# Fitting a nanobody to a bacterial synthase

The target is 2-C-methyl-D-erythritol 2,4-cyclodiphosphate synthase from Mycoplasmoides gallisepticum: MNIRIGQGFDSHKLKTKKNSRVFLGGIPVRTDQQLIANSDGDVVLHALSDAVLGCGSFGDIGMYFDENDLSNKGLDSKTILNYCLKLIKKLKLEFVNIDLTIFAQDIRIDPIRFEIKSSLMKLTGCNSVNVKAKSYEEPKNEIACSCVVLMNTNK

The starting binder is a 117-residue nanobody: QLQLVESGGGLVQAGGSMRLSCAASGFTDIFQFGWHRQAPGKQRELVAKIALGVALYDDSVKGRFTISRDNTKNTVYLQMNSLKVEDTAVYYCAASERRYRGRFDYWGQGTQVTVSS

Modelled complex:
Amino acid sequence: MNIRIGQGFDSHKLKTKKNSRVFLGGIPVRTDQQLIANSDGDVVLHALSDAVLGCGSFGDIGMYFDENDLSNKGLDSKTILNYCLKLIKKLKLEFVNIDLTIFAQDIRIDPIRFEIKSSLMKLTGCNSVNVKAKSYEEPKNEIACSCVVLMNTNK
Amino acid sequence: QLQLVESGGGLVQAGGSMRLSCAASGFTDIFQFGWHRQAPGKQRELVAKIALGVALYDDSVKGRFTISRDNTKNTVYLQMNSLKVEDTAVYYCAASERRYRGRFDYWGQGTQVTVSS
Repeated sequence: MNIRIGQGFDSHKLKTKKNSRVFLGGIPVRTDQQLIANSDGDVVLHALSDAVLGCGSFGDIGMYFDENDLSNKGLDSKTILNYCLKLIKKLKLEFVNIDLTIFAQDIRIDPIRFEIKSSLMKLTGCNSVNVKAKSYEEPKNEIACSCVVLMNTNK
Repeated sequence: QLQLVESGGGLVQAGGSMRLSCAASGFTDIFQFGWHRQAPGKQRELVAKIALGVALYDDSVKGRFTISRDNTKNTVYLQMNSLKVEDTAVYYCAASERRYRGRFDYWGQGTQVTVSS
């Protein structure tokens, strides 16, 4: 049995803007907060992508999707995740579980927790996904995600 | 000297096929190859890229174009099938080296692809 662990983290600042939305795990979430980012800024998919790369010792997202490379403008977070999953498939690793924590102050996670879990199960094929939520100790205009992934060989 | 040289462009009828080649010389360790294109009056856009044997395609070319890499010749190819008039553009080969992270810092001079109706 070959066991691999990977971790990822992503965060973006927020600003107040009524009738906005953010994407979390590919799920659009209505909110009065707007991400300050050049992309869809899905911190869940980005943290997950980094964690997947970590399982394969493939570096980080920036090695493949440098933010200063104009060709990466407009790439969505699902495309990034799928590319990372294709890389890990070459090592014949399978998911054991995904455990993640979303840090948010003014965006409520509890109402959408199951939808995020289900979305990640579909995107990865992993049946063991856990979604946790934490608030910041002090007010913060930020959303973040920490993700840990365990994989093993299917051979 | 570091050099990327494209070849294989030209005129082709809609529905036809064409294969572009890009030979790389002087590079120590190419991490990624990419094909980009620029149509008149438009910004340069990624068409396809390949790293570690895994390819990524723009949605407009999926199923029609195939990128491949021959490490023994240090050459990247773009097989273009079912060509459309909107595929008309100058096509550029690009490369990144492992030591400089995954950014495309090296570019060829480009080859014109023209698809006539």

The site spans two stretches of the target: Phe58 to Asp66, which includes Met63, Tyr64 and Phe65, and a helix bearing Tyr83, Lys86 and Leu87. The nanobody meets them with its three binding loops, CDR1, CDR2 and CDR3. Numbering runs sequentially along each chain and follows no antibody scheme.

All structures and binding effects here are computed predictions, with no experiments behind them. Each trial makes its replacements in the best design so far.

## CDR2 and the neighbouring loops

What do Thr28Gly and Leu56Phe do in trial 1? The binder's Thr28, in CDR1, has no lasting target contact, while Leu56, in CDR2, rests against the target's Phe65 and Tyr83.

Result: Predicted affinity falls, and no reliable bound arrangement emerges. Glycine may loosen CDR1, but the two effects cannot be separated.

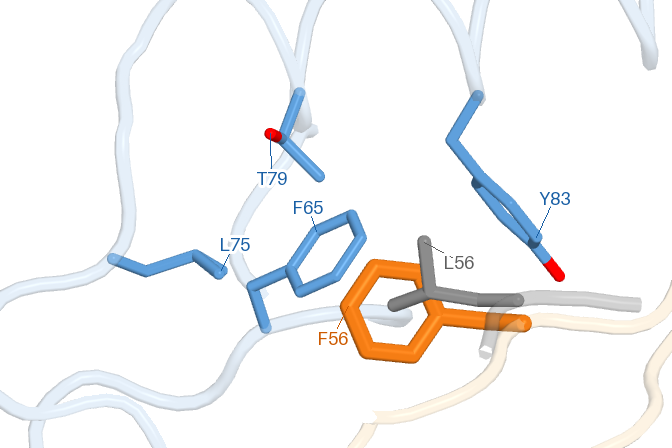
Leu56Phe, with the old side chain gray, the new one orange, and target residues Phe65, Leu75, Thr79 and Tyr83 blue. Dashes in these pictures mark polar contacts in a single prediction; the discussion ignores those that don't recur across predictions.

How do Ala51Asp and Arg101Leu fare in trial 2? Ala51 in CDR2 sits against the target's Tyr64, and Arg101 in CDR3 forms a salt bridge with its Asp60.

Result: The pair is predicted to impair binding severely, leaving the binder's placement uncertain. Burying a charge beside an aromatic ring is a plausible cost, and leucine cannot keep the salt bridge.

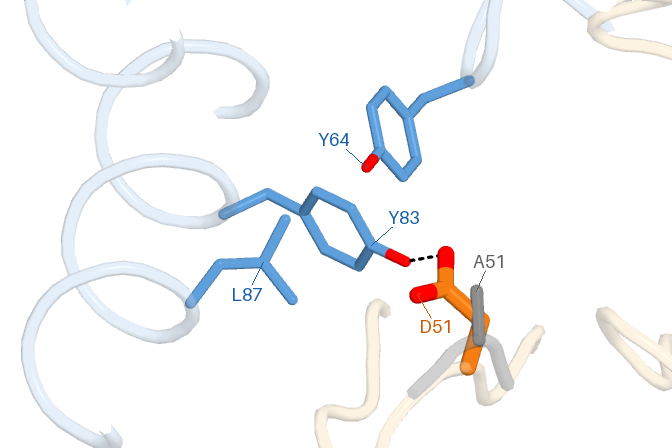
Ala51Asp beside target residues Tyr64, Tyr83 and Leu87.

What if trial 3 pairs Gln32Met with Leu56Phe? Gln32 in CDR1 grazes the target's Met63 and Tyr64, and Leu56 lies against its Phe65 and Tyr83.

Result: Predicted affinity is essentially unchanged. Met32 stays at the margin, while Phe56 also reaches the target's Leu75 and Thr79. The binder's Lys49 gains a hydrogen bond to target Asn72, but its Arg101 loses the salt bridge, so gains and losses may cancel.

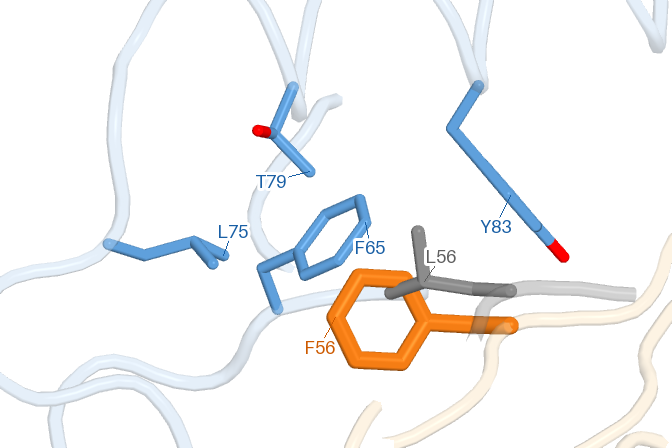
Leu56Phe among target residues Phe65, Leu75, Thr79 and Tyr83.

What follows from Gly53Glu and Phe104Tyr in trial 4? Gly53 in CDR2 just brushes the target's Lys90, as Phe104 in CDR3 does its Asp69 and Ser71.

Result: These replacements are predicted to impair binding. Glu53 forms no salt bridge with target Lys90, and Tyr104 finds no stable partner. The binder's Gly102 loses its backbone hydrogen bond to target Met63, but other bonds appear, so the contacts leave the cause unclear.

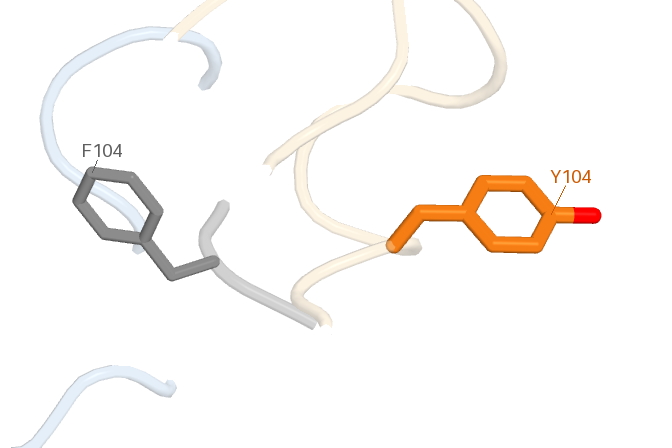
Phe104Tyr, with the old binder overlaid on the new pose and no target residue near enough to draw.

## The face against the target's Tyr64 and Tyr83

How does the interface take Lys49His and Val54Trp, both in CDR2, in trial 5? Lys49 hydrogen-bonds to the target's Tyr64 backbone and touches its Phe65. Val54 nestles against the target's Tyr83, Lys86 and Leu87, and its own backbone bonds to Tyr83.

Result: Predicted affinity falls sharply, with no dependable model of the complex. Tryptophan may be too bulky against the helix, and histidine may lack lysine's reach.

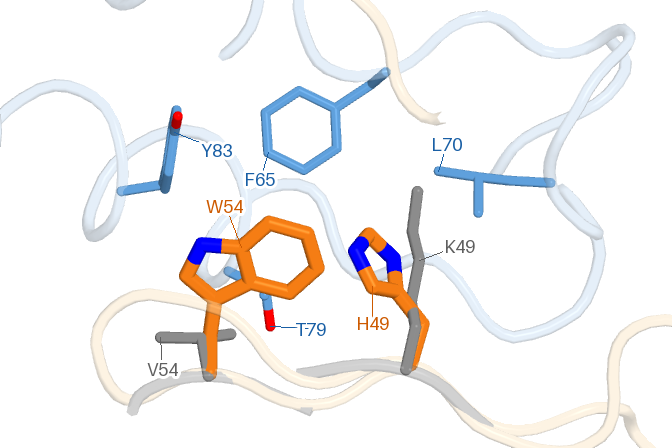
Val54Trp and Lys49His near target Phe65, Leu70, Thr79 and Tyr83, with the old binder overlaid on the new pose.

What about Ala51Phe and Leu56Val in trial 6? The binder's alanine touches target Tyr64, and its leucine touches target Phe65 and Tyr83.

Result: A large fall in predicted affinity follows, and the binder cannot be placed reliably. A ring probably overfills the space that holds alanine's methyl group, though the shorter valine may also cost contact.

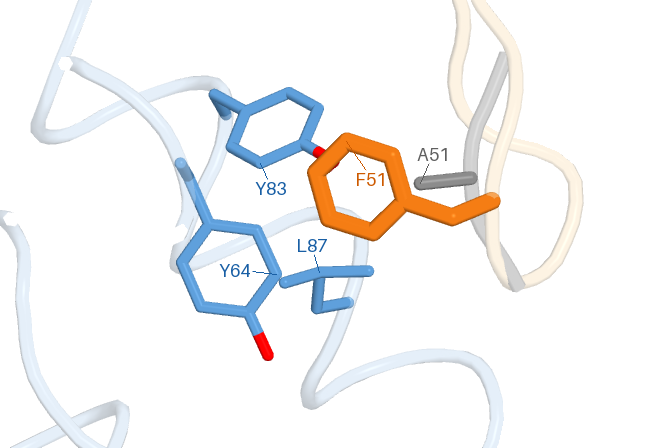
Ala51Phe beside target residues Tyr64, Tyr83 and Leu87.

Where do Lys49Tyr and Arg103Asn lead in trial 7? The binder's Lys49 meets the target's Tyr64 backbone and Phe65, while Arg103 in CDR3 leans on target Asp66.

Result: Together they are predicted to impair binding greatly, and the new contacts are uncertain. A rigid tyrosine may fit poorly where lysine can bend, and asparagine gives up both length and charge.

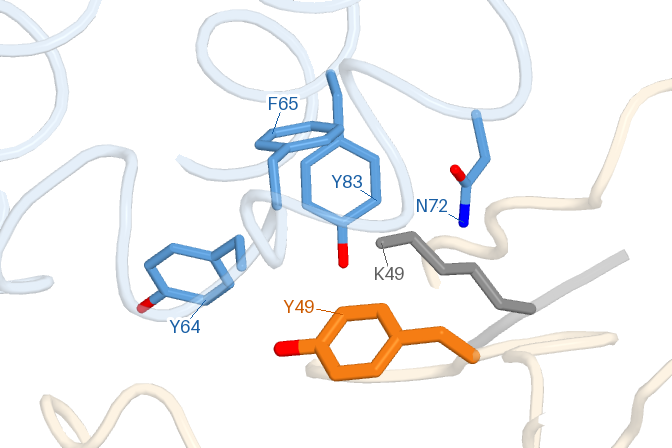
Lys49Tyr with target residues Tyr64, Phe65, Asn72 and Tyr83.

What do Leu52Tyr and Arg101Ser bring in trial 8? Leu52 in CDR2 contacts the target's Phe58 and Leu87, and the binder's Arg101 pairs with target Asp60.

Result: Predicted affinity holds about level. Tyr52 keeps leucine's partners and adds target Tyr64, while Ser101 only skims target Asp66. Losing the salt bridge and the backbone bond from the binder's Gly102 may offset the added packing.

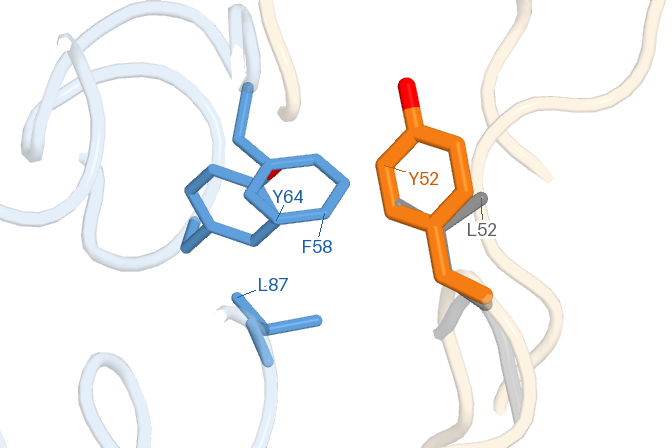
Leu52Tyr with target residues Phe58, Tyr64 and Leu87.

How do Ala55Pro and Leu56Phe fare in trial 9, still on the starting design? Ala55 in CDR2 lightly touches the target's Tyr83 and Lys86, and its neighbour Leu56 rests on target Phe65 and Tyr83.

Result: The pair is predicted to improve binding, and both replacements carry forward. Phe56 adds target Thr79, Pro55 grazes target Tyr83, and the binder's Gln32 bonds to the target's Met63 backbone. Proline may stiffen the loop while the ring covers more surface, but neither effect is isolated.

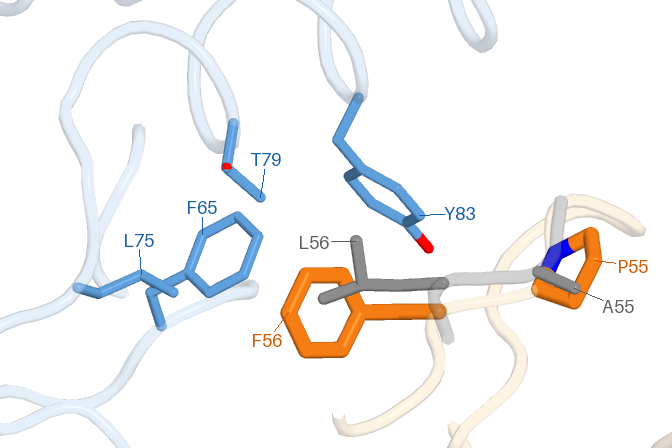
Leu56Phe and Ala55Pro with target residues Phe65, Leu75, Thr79 and Tyr83.

What happens with Phe31Met and Val54Tyr in trial 10? Phe31 in CDR1 covers the target's Met63 and Tyr64. The binder's Val54 lies along target Tyr83, Lys86, Leu87 and now Lys90.

Result: Predicted affinity falls steeply, and no trustworthy pose remains. As with tryptophan, a large ring at position 54 may crowd the helix, although removing the binder's Phe31 could contribute.

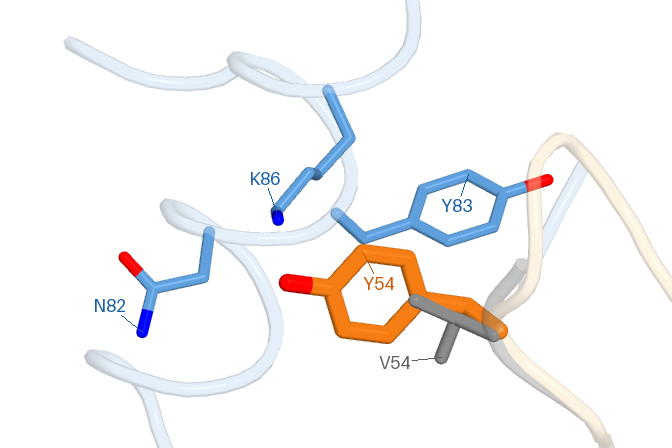
Val54Tyr near target Asn82, Tyr83 and Lys86, with the old binder overlaid on the new pose.

What if trial 11 combines Phe56Leu with Arg101Ser? The binder's Phe56 touches target Phe65, Thr79 and Tyr83, while its Arg101 now only brushes target Gly62 and Met63.

Result: There is little change in predicted affinity, and neither replacement is kept. Leu56 loses target Thr79, Ser101 settles against target Met63, and the binder's backbone gains hydrogen bonds to target Tyr83 and Asp66. These may compensate, or the ring may matter little once Pro55 is present.

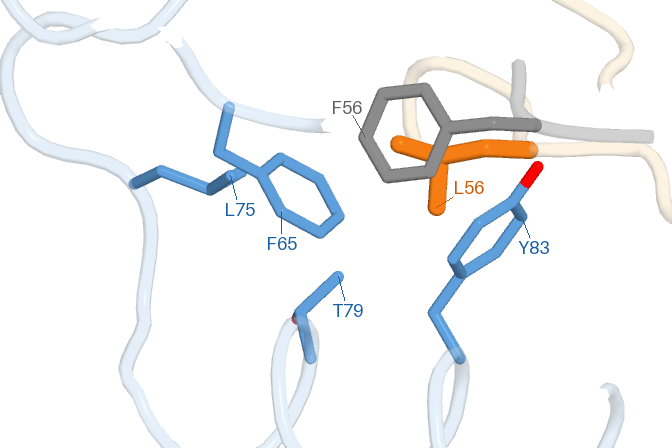
Phe56Leu with target residues Phe65, Leu75, Thr79 and Tyr83.

## Around the target's Met63

How do Gln32Met and Leu52Tyr behave together in trial 12? The binder's Gln32 bonds to the target's Met63 backbone, and its Leu52 contacts target Phe58 and Leu87.

Result: Predicted affinity rises, and both are kept. Tyr52 again adds target Tyr64. Met32 gives up its predecessor's hydrogen bond, while the binder's Gly102 gains a backbone bond to target Gly62. Broader aromatic packing may help, though each replacement also appears in an earlier, neutral pair.

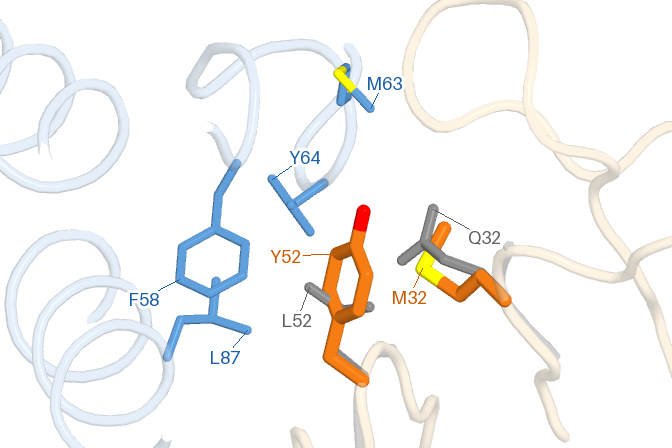
Leu52Tyr and Gln32Met with target residues Phe58, Met63, Tyr64 and Leu87.

What comes of Phe31Val, Lys49Met and Arg103His in trial 13? In the binder, Phe31 covers target Met63 and Tyr64, Lys49 bonds to that tyrosine's backbone, and Arg103 scarcely reaches target Asp66.

Result: The trio is predicted to improve binding and carries forward. The binder shifts, and Val31 makes no lasting contact. Met49 lies against the target's Tyr64, Phe65 and Tyr83, whose rings plausibly prefer methionine to a charged lysine. His103 touches the target's Met63, Tyr64 and Asp66 and hydrogen-bonds to its Asp69 and Met63 backbone.

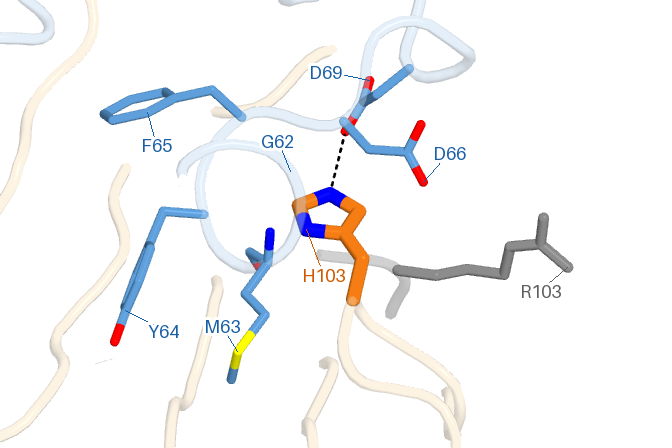
Arg103His with target residues Gly62 through Asp66, and Asp69.

What do the reversals Val31Phe and His103Arg do in trial 14? The binder's Val31 has no steady partner, whereas its His103 bonds to target Met63 and Asp69.

Result: Predicted affinity rises slightly, and both stay. Phe31 regains target Met63 and Tyr64. Arg103 runs along target Met63 to Asp66, bonds to the Tyr64 backbone and forms a salt bridge with Asp69. Either could explain the gain. The design now differs from that of trial 12 only by Lys49Met, which isolates that replacement's predicted benefit.

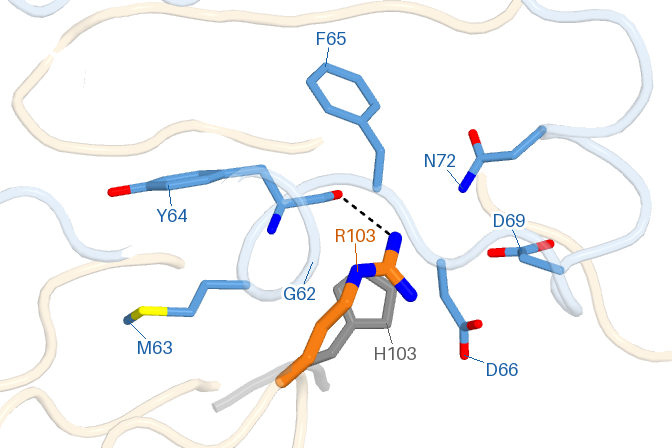
His103Arg with target residues Gly62 through Asp66, Asp69 and Asn72.

## CDR2 and the aromatic cluster

How do Met49Lys and Phe56Leu fare in trial 15? Both binder residues touch the target's Phe65 and Tyr83, with Met49 also on its Tyr64 and Phe56 on its Thr79.

Result: They are predicted to impair binding severely. The binder shifts, both positions return to their narrower starting contacts, and its Arg103 loses the bond to target Tyr64, although the salt bridge to target Asp60 returns. Since Phe56Leu is tolerated in trial 11, losing methionine is the likelier cause.

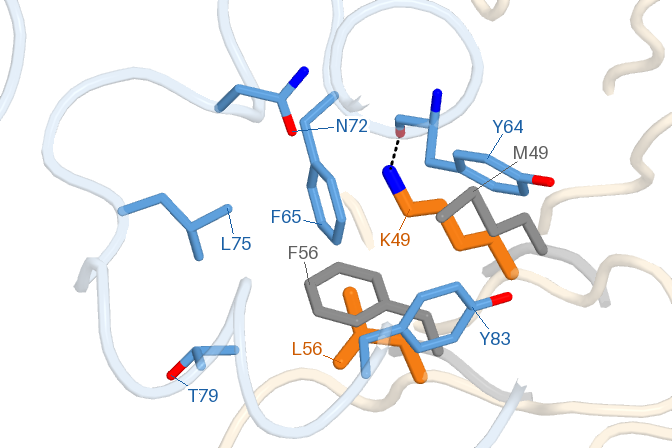
Phe56Leu and Met49Lys with target residues including Tyr64, Phe65, Thr79 and Tyr83.

What about Ala51Phe and Gly53Asp in trial 16? The binder's Ala51 still sits against target Tyr64, and its Gly53 grazes target Lys90.

Result: Predicted affinity falls a long way, with no convincing bound arrangement. This echoes trial 6 and suggests crowding at position 51, though replacing glycine could also strain the loop.

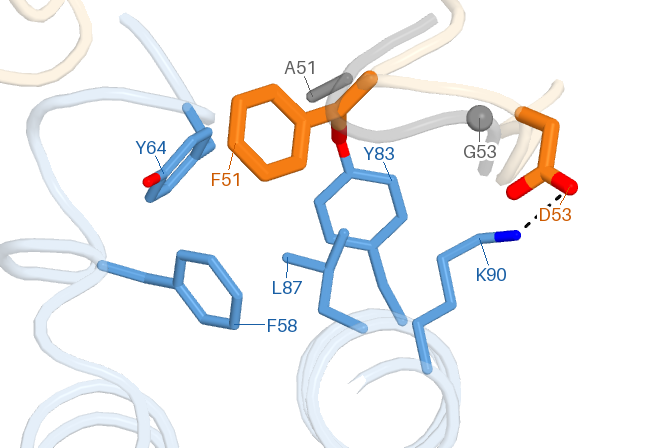
Ala51Phe and Gly53Asp with target residues Phe58, Tyr64, Tyr83, Leu87 and Lys90.

What if Asp29Ser joins Met49Lys and Phe56Leu in trial 17? Asp29 in CDR1 has no regular target contact, while the binder's Met49 and Phe56 together cover target Tyr64, Phe65, Thr79 and Tyr83.

Result: The fall in predicted affinity is again large. Ser29 finds no partner, the binder shifts, and Lys49 and Leu56 make the same contacts as in trial 15. Reduced packing on the aromatic cluster is the probable shared cause.

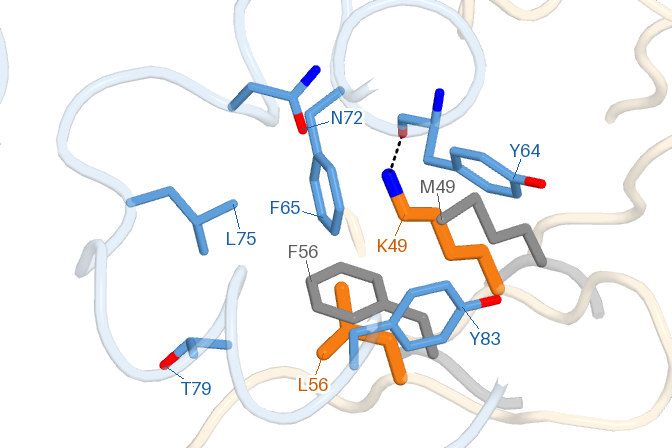
Phe56Leu and Met49Lys beside target residues Tyr64, Phe65, Asn72, Leu75, Thr79 and Tyr83.

## The whole interface

The best design overall comes from trial 14. It carries Gln32Met, Lys49Met, Leu52Tyr, Ala55Pro and Leu56Phe. Its interface is confidently modelled, and its predicted affinity is far above that of the start.

Its sequence is: QLQLVESGGGLVQAGGSMRLSCAASGFTDIFMFGWHRQAPGKQRELVAMIAYGVPFYDDSVKGRFTISRDNTKNTVYLQMNSLKVEDTAVYYCAASERRYRGRFDYWGQGTQVTVSS

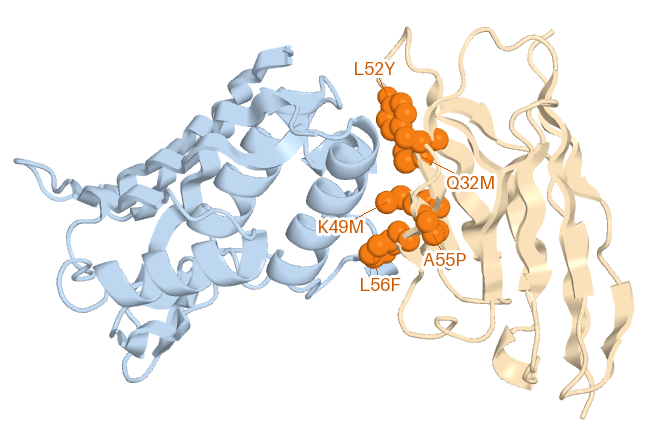
The final complex, with the target pale blue, the binder pale orange and side chains that differ from the start as orange spheres.

The predictions favor a binder that covers the target's Tyr64, Phe65 and Tyr83 with hydrophobic side chains from CDR2. A flexible, uncharged methionine at binder position 49 has the clearest support. Tyr52, Pro55, Phe56 and CDR1's Met32 are favored in combination, with their separate shares unresolved. Beside this core, the predictions slightly prefer the pairing of an aromatic Phe31, over target Met63 and Tyr64, with a long, positive Arg103 that reaches target Asp69. The salt bridge from binder position 101 appears dispensable.

The predictions also favor keeping the binder's Ala51, Gly53 and Val54 small. The choices to avoid are a ring or negative charge at position 51, an acid at 53, and rings at 49 or 54, bearing in mind that each is tested only alongside another replacement.